# Fitting a minibinder to a phage tail protein

This site on a bacterial phage tail protein mixes greasy side chains, exposed backbone and charges of both signs. A binder must cover the nonpolar patches without stranding the polar groups that it takes away from water.

Target: MNTAPECQNLGGISYISLIALDDLLTIPEPLAGEISFNDLSFNSGSAFQEIYFTPDTGSFSENEDRTNAGSVWKKEINIQIPKIRSEIIAGLKTFENRKNAALVTDMNNTSFLVFPVRILRKKQIPGQITSINAIMVNLTGSSISESPVITDLP

Starting binder, 64 residues: QPRRFSFKLKAGLTLYQQLALLADDFMEFKAKAKAKDDDDDDDDDDDLEELFRLIQEFEEEWNQ

Backbone model:
């Protein structure tokens, strides 16, 4: 096992998109921790919907809670969307109160399928004029499986 | 009576998907139960033991 990376290693995530799990029909079991995007299937007319977020505000973490009986992976994604806009809130509401899958790409161009996750949002309207307004988005979930790497992204 | 965890097989999904949904539903169910019962420090190991027992039962049904 070679643990030395290539010369570049950047932190953070560069991309996130969401789909409701009801619209993601088939997710095959990973082979060697990977799933090809081409092996996913969708309800007609459904696709991952990209969510823009403020650069350097996105994070993904995944932690194993190990016991004698087995392990559960706790998953968390955070992003900040600039400005409070009604169309963004309306779009985010389509993912609320349901299970979702997130497609997340890190700054080193590795992508993960993170599911199941639930979305929570928070308006941030600071009192200081020099601060920025944002929608804080938090995605959390638990699974017995670590999030697989996704290859062959279109 | 106390609420019981139940999980309904979802048609058309792979076993991998079913187990992911089962585990998430179970963990949400336990989190809600703990929020209502404020006197329990909860041993997460016991909850996970129950979860993995349920998974084994589900896999056995699936393979029949």
């Amino acid at each position: 096992m070679n643990t030395a990376p290539e010369c570049q290693n950047l932190g953070g995530i560069s991309y996130i998109s969401l789909i409701a799990l009801d619209d993601l029909l088939t997710i095959p079991e990973p082979l060697a921790g990977e799933i090809s995007f081409n092996d996913l299937s969708f309800n007609s007319g459904s696709a991952f919907q990209e969510i823009y977020f403020t650069p350097d505000t996105g994070s993904f973490s995944e932690n194993e809670d190990r016991t004698n009986a087995g392990s559960v992976w706790k998953k968390e994604i955070n992003i900040q969307i600039p400005k409070i806009r009604s169309e963004i809130i309306a779009g985010l509401k389509t993912f609320e109160n349901r299970k979702n899958a997130a497609l997340v790409t890190d700054m080193n161009n590795t992508s993960f399928l993170v599911f199941p996750v639930r979305i929570l949002r928070k308006k941030q309207i600071p009192g200081q004029i020099t601060s920025i307004n944002a929608i804080m988005v938090n995605l959390t979930g638990s699974s017995i499986s670590e999030s697989p790497v996704i290859t062959d992204l279109p | 009576q106390p609420r019981r965890f139940s999980f309904k097989l979802k048609a058309g999904l792979t076993l991998y998907q079913q187990l992911a949904l089962l585990a998430d539903d179970f963990m949400e169910f336990k989190a809600k139960a703990k929020a209502k019962d404020d006197d329990d420090d909860d041993d997460d190991d016991d909850d996970l033991e129950e979860l993995f027992r349920l998974i084994q039962e589900f896999e056995e049904e699936w393979n029949q």

All structures and binding effects here come from computation, and none is measured in a laboratory. Each round makes its swaps in the binder, starting from the best design so far.

## Round 1: L21F/F52I

Problem: Leu21, in the binder's first helix, touches target Lys99 and hydrogen-bonds to it through the backbone. Phe52, in the second, rests on target Ala69, Gly70, Ser71, Val72 and Ile144. Is L21F/F52I expected to increase affinity?

Solution: No, a large decrease is expected, and no reliable complex emerges. Isoleucine may cover too little of the patch, or the new ring may crowd its neighbors.

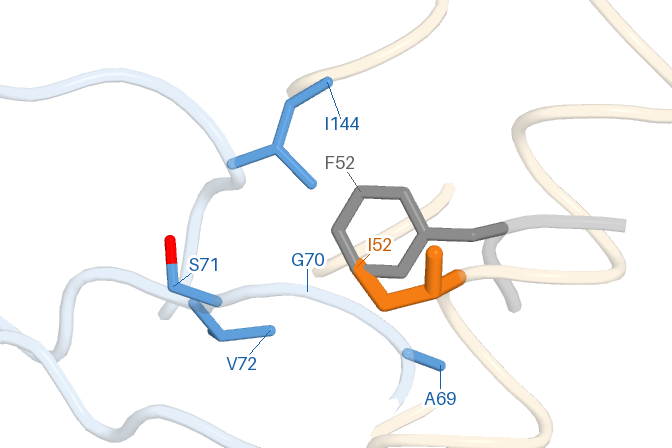
F52I beside target Ala69, Gly70, Val72 and Ile144, with the old side chain gray, the new one orange and target residues blue. Each close-up shows one of several predicted models, with close polar atoms joined by dashes; the text goes by what most predictions agree on, which may be fewer bonds.

## Round 2: Q17M/L48I

Problem: In the first helix, Gln17 touches target Thr26 and Ile27 and hydrogen-bonds to the backbone of Leu25 and Ile27. In the second, Leu48 touches target Thr67 and Val72. What is Q17M/L48I likely to do to binding?

Solution: Likely enhance it, so both swaps carry forward. Met17 lies along target Leu25, Thr26 and Ile27, and Ile48 also reaches Asp65. Binder Asp44 pairs with target Lys74, though it nears the like-charged Asp65. Broader packing may outweigh the lost hydrogen bonds, including binder Thr14's to target Ile27.

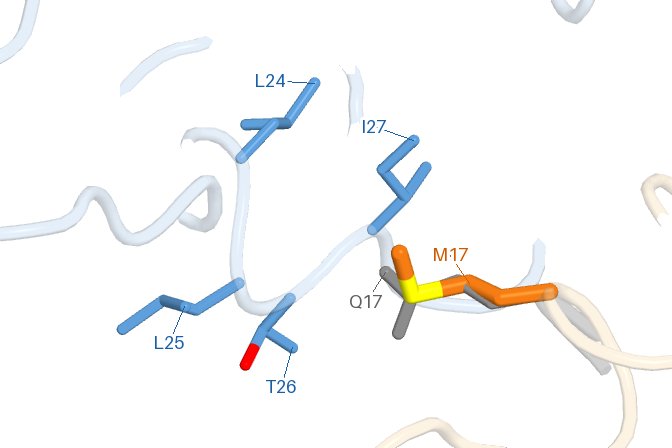
Q17M beside target Leu25, Thr26 and Ile27.

## Round 3: M17E/D25L

Problem: Met17 covers the target's Leu25 loop, while Asp25, on the same helix, forms a salt bridge with target Lys99. Is M17E/D25L predicted to be a stronger or weaker binder?

Solution: Weaker. Glu17 hydrogen-bonds to target Ile27's backbone but leaves Leu25, and the leucine at binder position 25 merely touches Lys99. Losing either the greasy contact or the charge pair could explain it.

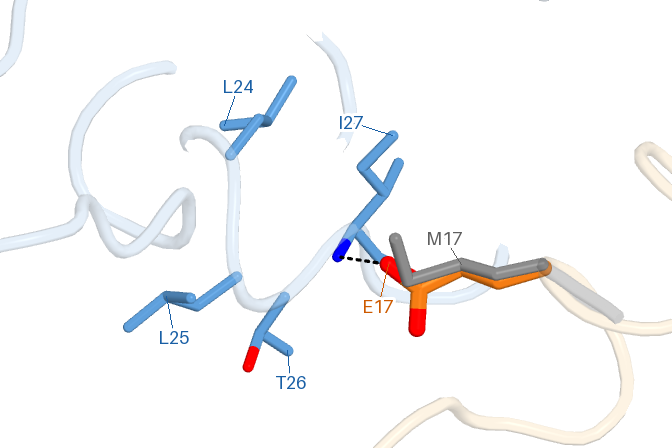
M17E beside target Leu25, Thr26 and Ile27.

## Round 4: D40E

Problem: Asp40 sits in a binder loop, without lasting target contact. A basic question: what does D40E do to predicted affinity?

Solution: Leaves it about the same, so Asp40 stays. Glutamate keeps the charge and likewise finds no partner.

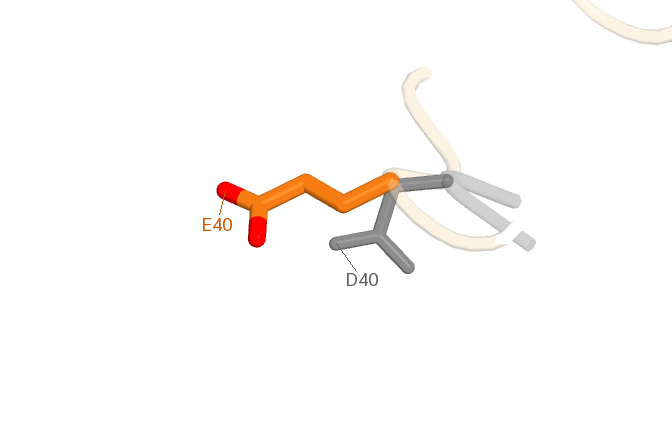
D40E, with no target residue close enough to draw.

## Round 5: M27P/E28Q

Problem: In the first helix, Met27 touches target Ser142, and Glu28 forms a salt bridge with target Arg118. Would you expect M27P/E28Q to bind more tightly or more loosely?

Solution: Far more loosely, with no dependable modelled pose. Proline lacks the backbone NH that a helix needs, and glutamine cannot offset arginine's charge. Either could be responsible.

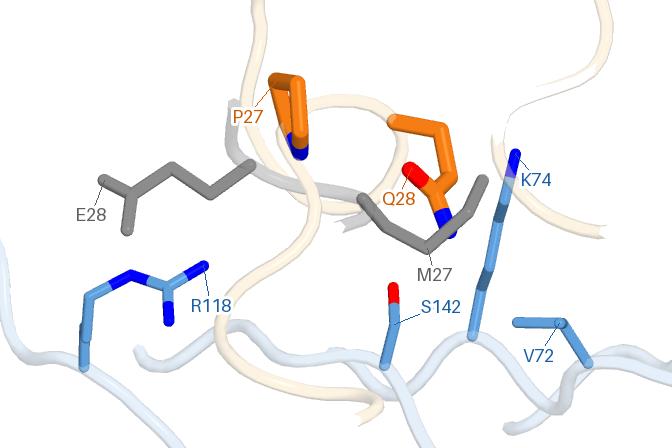
M27P/E28Q laid onto the earlier design's pose, near target Arg118 and Ser142.

## Round 6: D24N/I55V

Problem: Asp24, in the first helix, pairs with target Lys99 and Arg118, touches Pro116 and hydrogen-bonds to Ser142's backbone. Ile55, in the second, touches target Ile144. Does D24N/I55V strengthen predicted binding?

Solution: Yes, and both swaps are kept. Asn24 gives up the salt bridges but hydrogen-bonds to Lys99 and keeps the other contacts, while Val55 loses touch with the target. Binder Ala20 gains a backbone hydrogen bond to target Ser143, and Thr14 regains its own to Ile27. A neutral amide may be cheaper to bury, though the smaller valine could also help the helices settle.

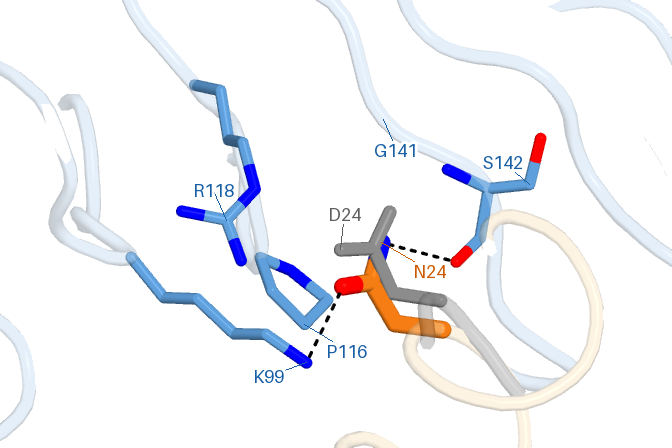
D24N among target Lys99, Pro116, Arg118 and Ser142.

## Round 7: L19Q

Problem: Leu19, in the first helix, only grazes target Ile144. Is L19Q expected to increase affinity?

Solution: No, a decrease is expected. Gln19 also grazes Ile144, but binder Ala20, Ala23 and Asn24 lose contacts with target Ser143, Ile144 and Lys99, respectively. Leucine may help seat the helix in a way that a polar side chain cannot.

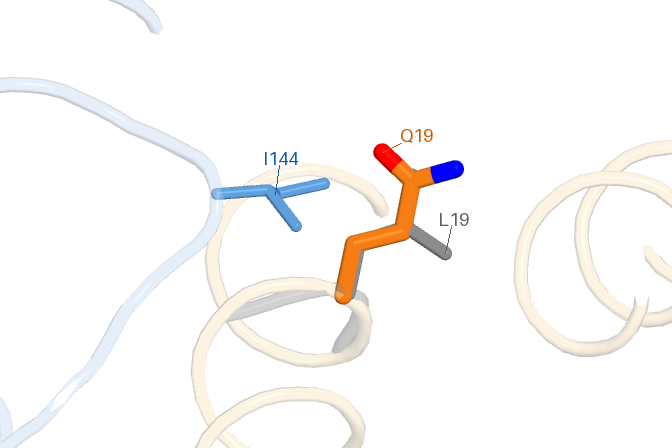
L19Q beside target Ile144.

## Round 8: T14M

Problem: Thr14, in the loop before the first helix, hydrogen-bonds to target Ile27's backbone. What is T14M likely to do to binding?

Solution: Likely diminish it greatly, as no convincing pose forms. Round 2 tolerates losing this bond, so methionine's bulk, or the loss of a hydroxyl that could cap the helix, may matter more.

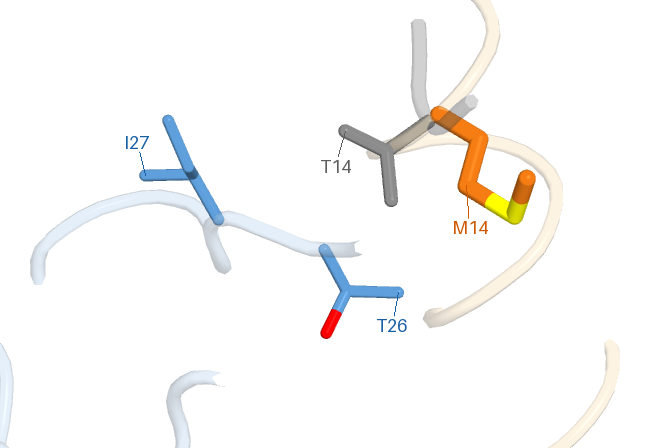
T14M beside target Thr26 and Ile27.

## Round 9: Y16D

Problem: Tyr16, early in the first helix, lies against target Ile27, Pro28, Glu29, Pro30, Phe115 and Ser145. Is Y16D predicted to be a stronger or weaker binder?

Solution: Much weaker. Asp16 loses that packing and sits near the like-charged Glu29, while binder Thr14 and Met17 also shed contacts. This largely nonpolar patch apparently favors a broad, uncharged ring.

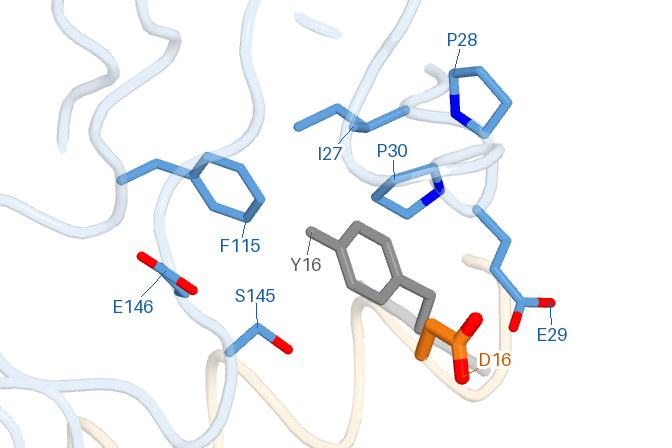
Y16D beside target Ile27, Pro28, Glu29, Pro30 and Phe115.

## Round 10: G12A/L19T

Problem: Gly12, in a binder loop, brushes target Leu25, and Leu19 brushes target Ile144. What does G12A/L19T do to predicted affinity?

Solution: Reduces it sharply, leaving no trustworthy pose. Such light contacts do not explain this. The loop may need glycine's flexibility, or threonine, polar and poor at forming helices, may unsettle position 19.

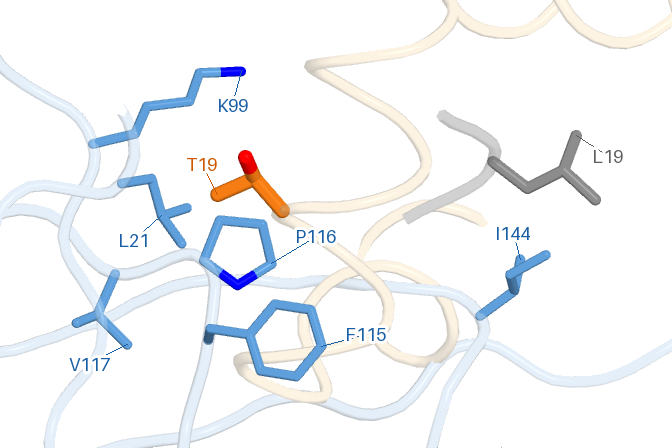
L19T laid onto the earlier design's pose, near target Phe115, Pro116 and Ile144.

## Round 11: E28D/I48L

Problem: Glu28 both lies against and pairs with target Arg118. Ile48 touches target Asp65, Thr67 and Val72. Would you expect E28D/I48L to bind more tightly or more loosely?

Solution: More loosely, in the prediction. The shorter Asp28 keeps the salt bridge but loses the packing, and Leu48 no longer reaches Asp65. Reduced coverage at either position is a plausible cause.

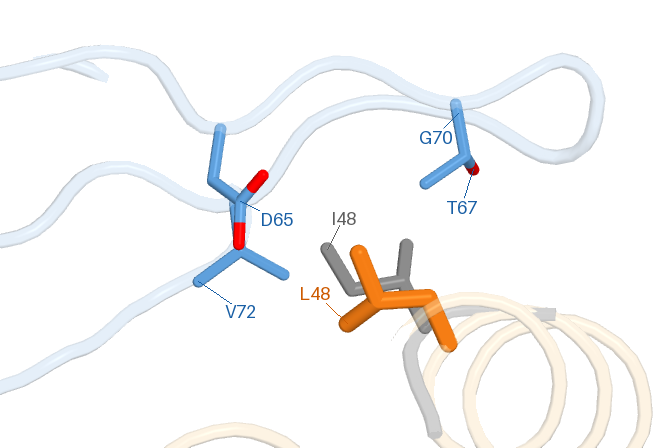
I48L beside target Asp65, Thr67 and Val72.

## Round 12: N24S/D45K

Problem: Asn24 touches target Pro116 and hydrogen-bonds to Lys99 and Ser142. Asp45, in the second helix, touches target Thr67. Does N24S/D45K strengthen predicted binding?

Solution: No, it stays about the same, and neither swap is kept. Ser24 loses Ser142 but still meets Lys99 and Pro116, and Lys45 still touches Thr67. Unless the effects cancel, position 24 accepts another small polar residue and position 45 tolerates either charge.

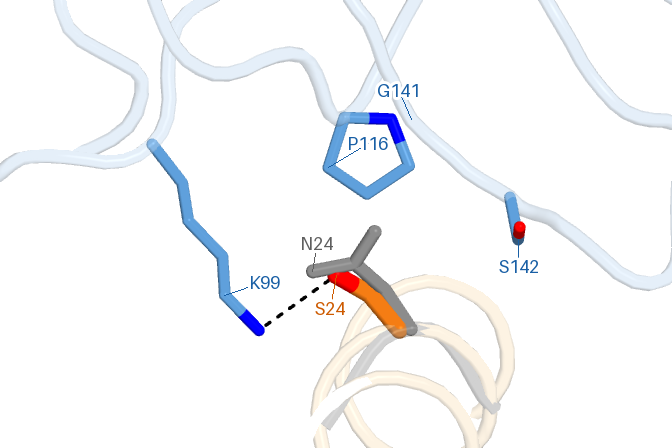
N24S among target Lys99, Pro116 and Ser142.

## Round 13: N24P/D25N

Problem: Asn24 hydrogen-bonds to target Lys99 and Ser142, and Asp25 forms a salt bridge with that same lysine. Is N24P/D25N expected to increase affinity?

Solution: No, a steep decrease is expected, and the binder finds no credible placement. Proline probably distorts the helix, while Asn25 removes a charge partner for Lys99; their effects cannot be separated.

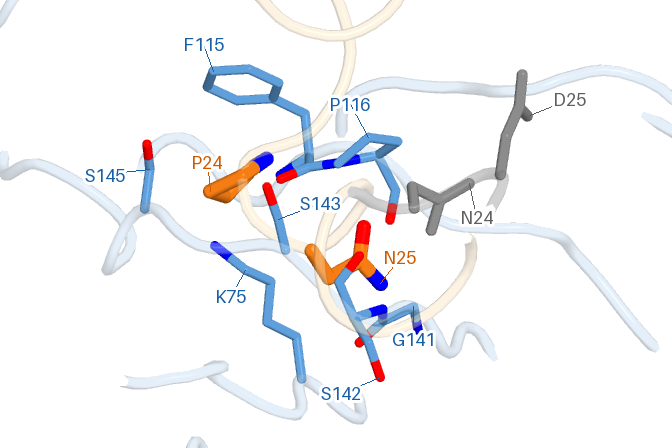
N24P/D25N laid onto the earlier design's pose, near target Phe115, Pro116 and Ser142.

## Round 14: L13A

Problem: Leu13, in the loop before the first helix, makes only glancing contact with target Leu25. What is L13A likely to do to binding?

Solution: Likely enhance it, so Ala13 carries forward. It lightly touches target Leu25 and Thr26. Binder Lys10 now hydrogen-bonds to the backbone of target Leu21 and Leu24 and rests on Leu25, which Met17 leaves. Trimming the side chain seems to let the loop move closer.

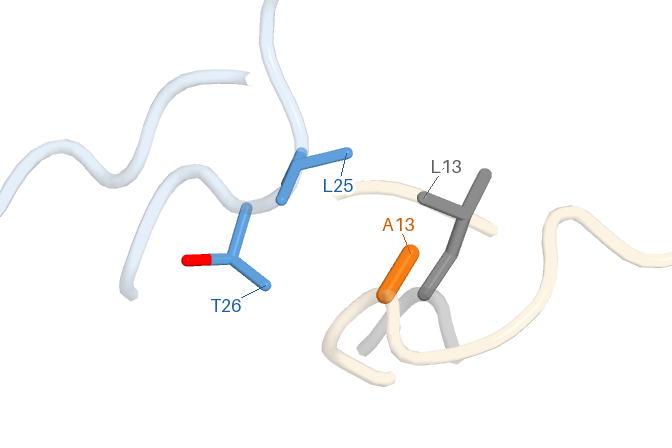
L13A beside target Leu25 and Thr26.

## Round 15: E49N

Problem: Glu49, in the second helix, touches target Ala69. Is E49N predicted to be a stronger or weaker binder?

Solution: Neither; it is about on par, so Glu49 stays. Asn49 instead hydrogen-bonds to target Thr67, apparently an even trade.

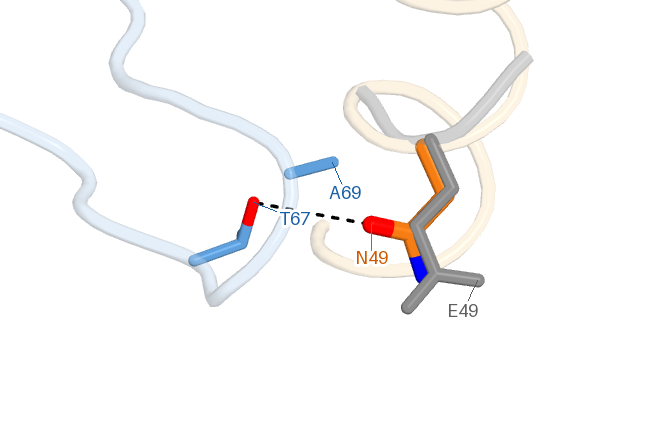
E49N beside target Thr67 and Ala69.

## Round 16: T14S/D45E

Problem: Thr14 hydrogen-bonds to target Ile27's backbone, and Asp45 touches target Thr67. What does T14S/D45E do to predicted affinity?

Solution: Leaves it essentially alone, and neither swap is kept. Ser14 retains the bond and adds a backbone one to target Thr26, while Glu45 still touches Thr67. Both swaps preserve the original chemistry, which may explain the tie.

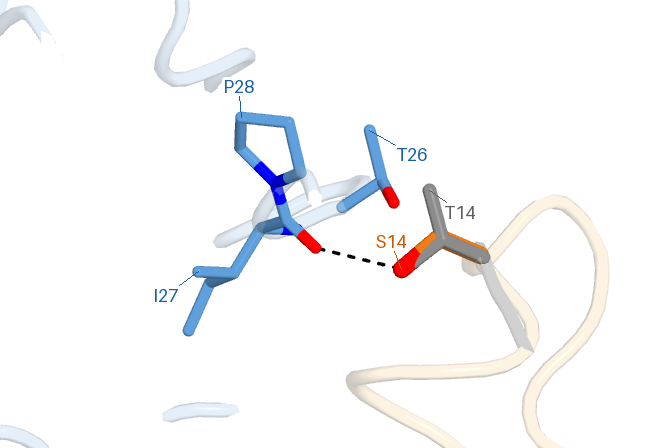
T14S beside target Thr26, Ile27 and Pro28.

## What this target wants

The best design comes from round 14 and carries L13A/Q17M/D24N/L48I/I55V. It is predicted to bind far better than the start, with a confidently modelled interface.

Final binder: QPRRFSFKLKAGATLYMQLALLANDFMEFKAKAKAKDDDDDDDDDDDIEELFRLVQEFEEEWNQ

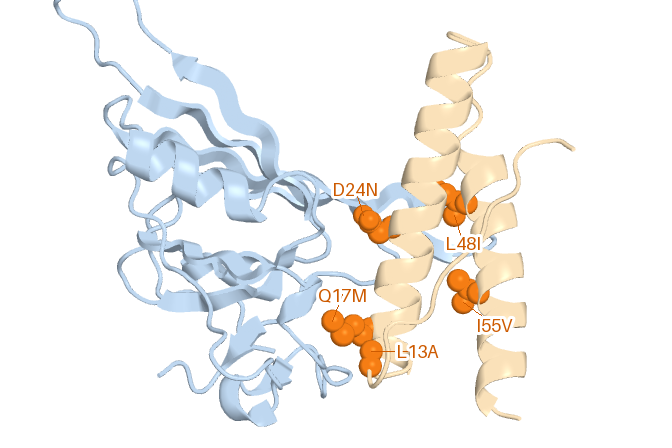
The final complex, with the target pale blue, the binder pale orange and side chains that differ from the start as orange spheres.

The predictions favor an aromatic ring at binder position 16, against the target's Ile27–Pro30 loop and Phe115, and leucine at 19. They favor a small hydroxyl side chain at 14 and a small residue at 13, which appears to let Lys10 reach the target backbone.

Evidence from paired swaps is less certain. It supports nonpolar Met17, Ile48 and Phe52 for packing, and a small neutral polar residue at 24. It also supports acidic Asp25 and Glu28 opposite target Lys99 and Arg118. Positions 40, 45 and 49 tolerate the changes tried.

The predictions argue against proline within the first helix, an acid at 16, polar residues at 19 and a bulky nonpolar side chain at 14.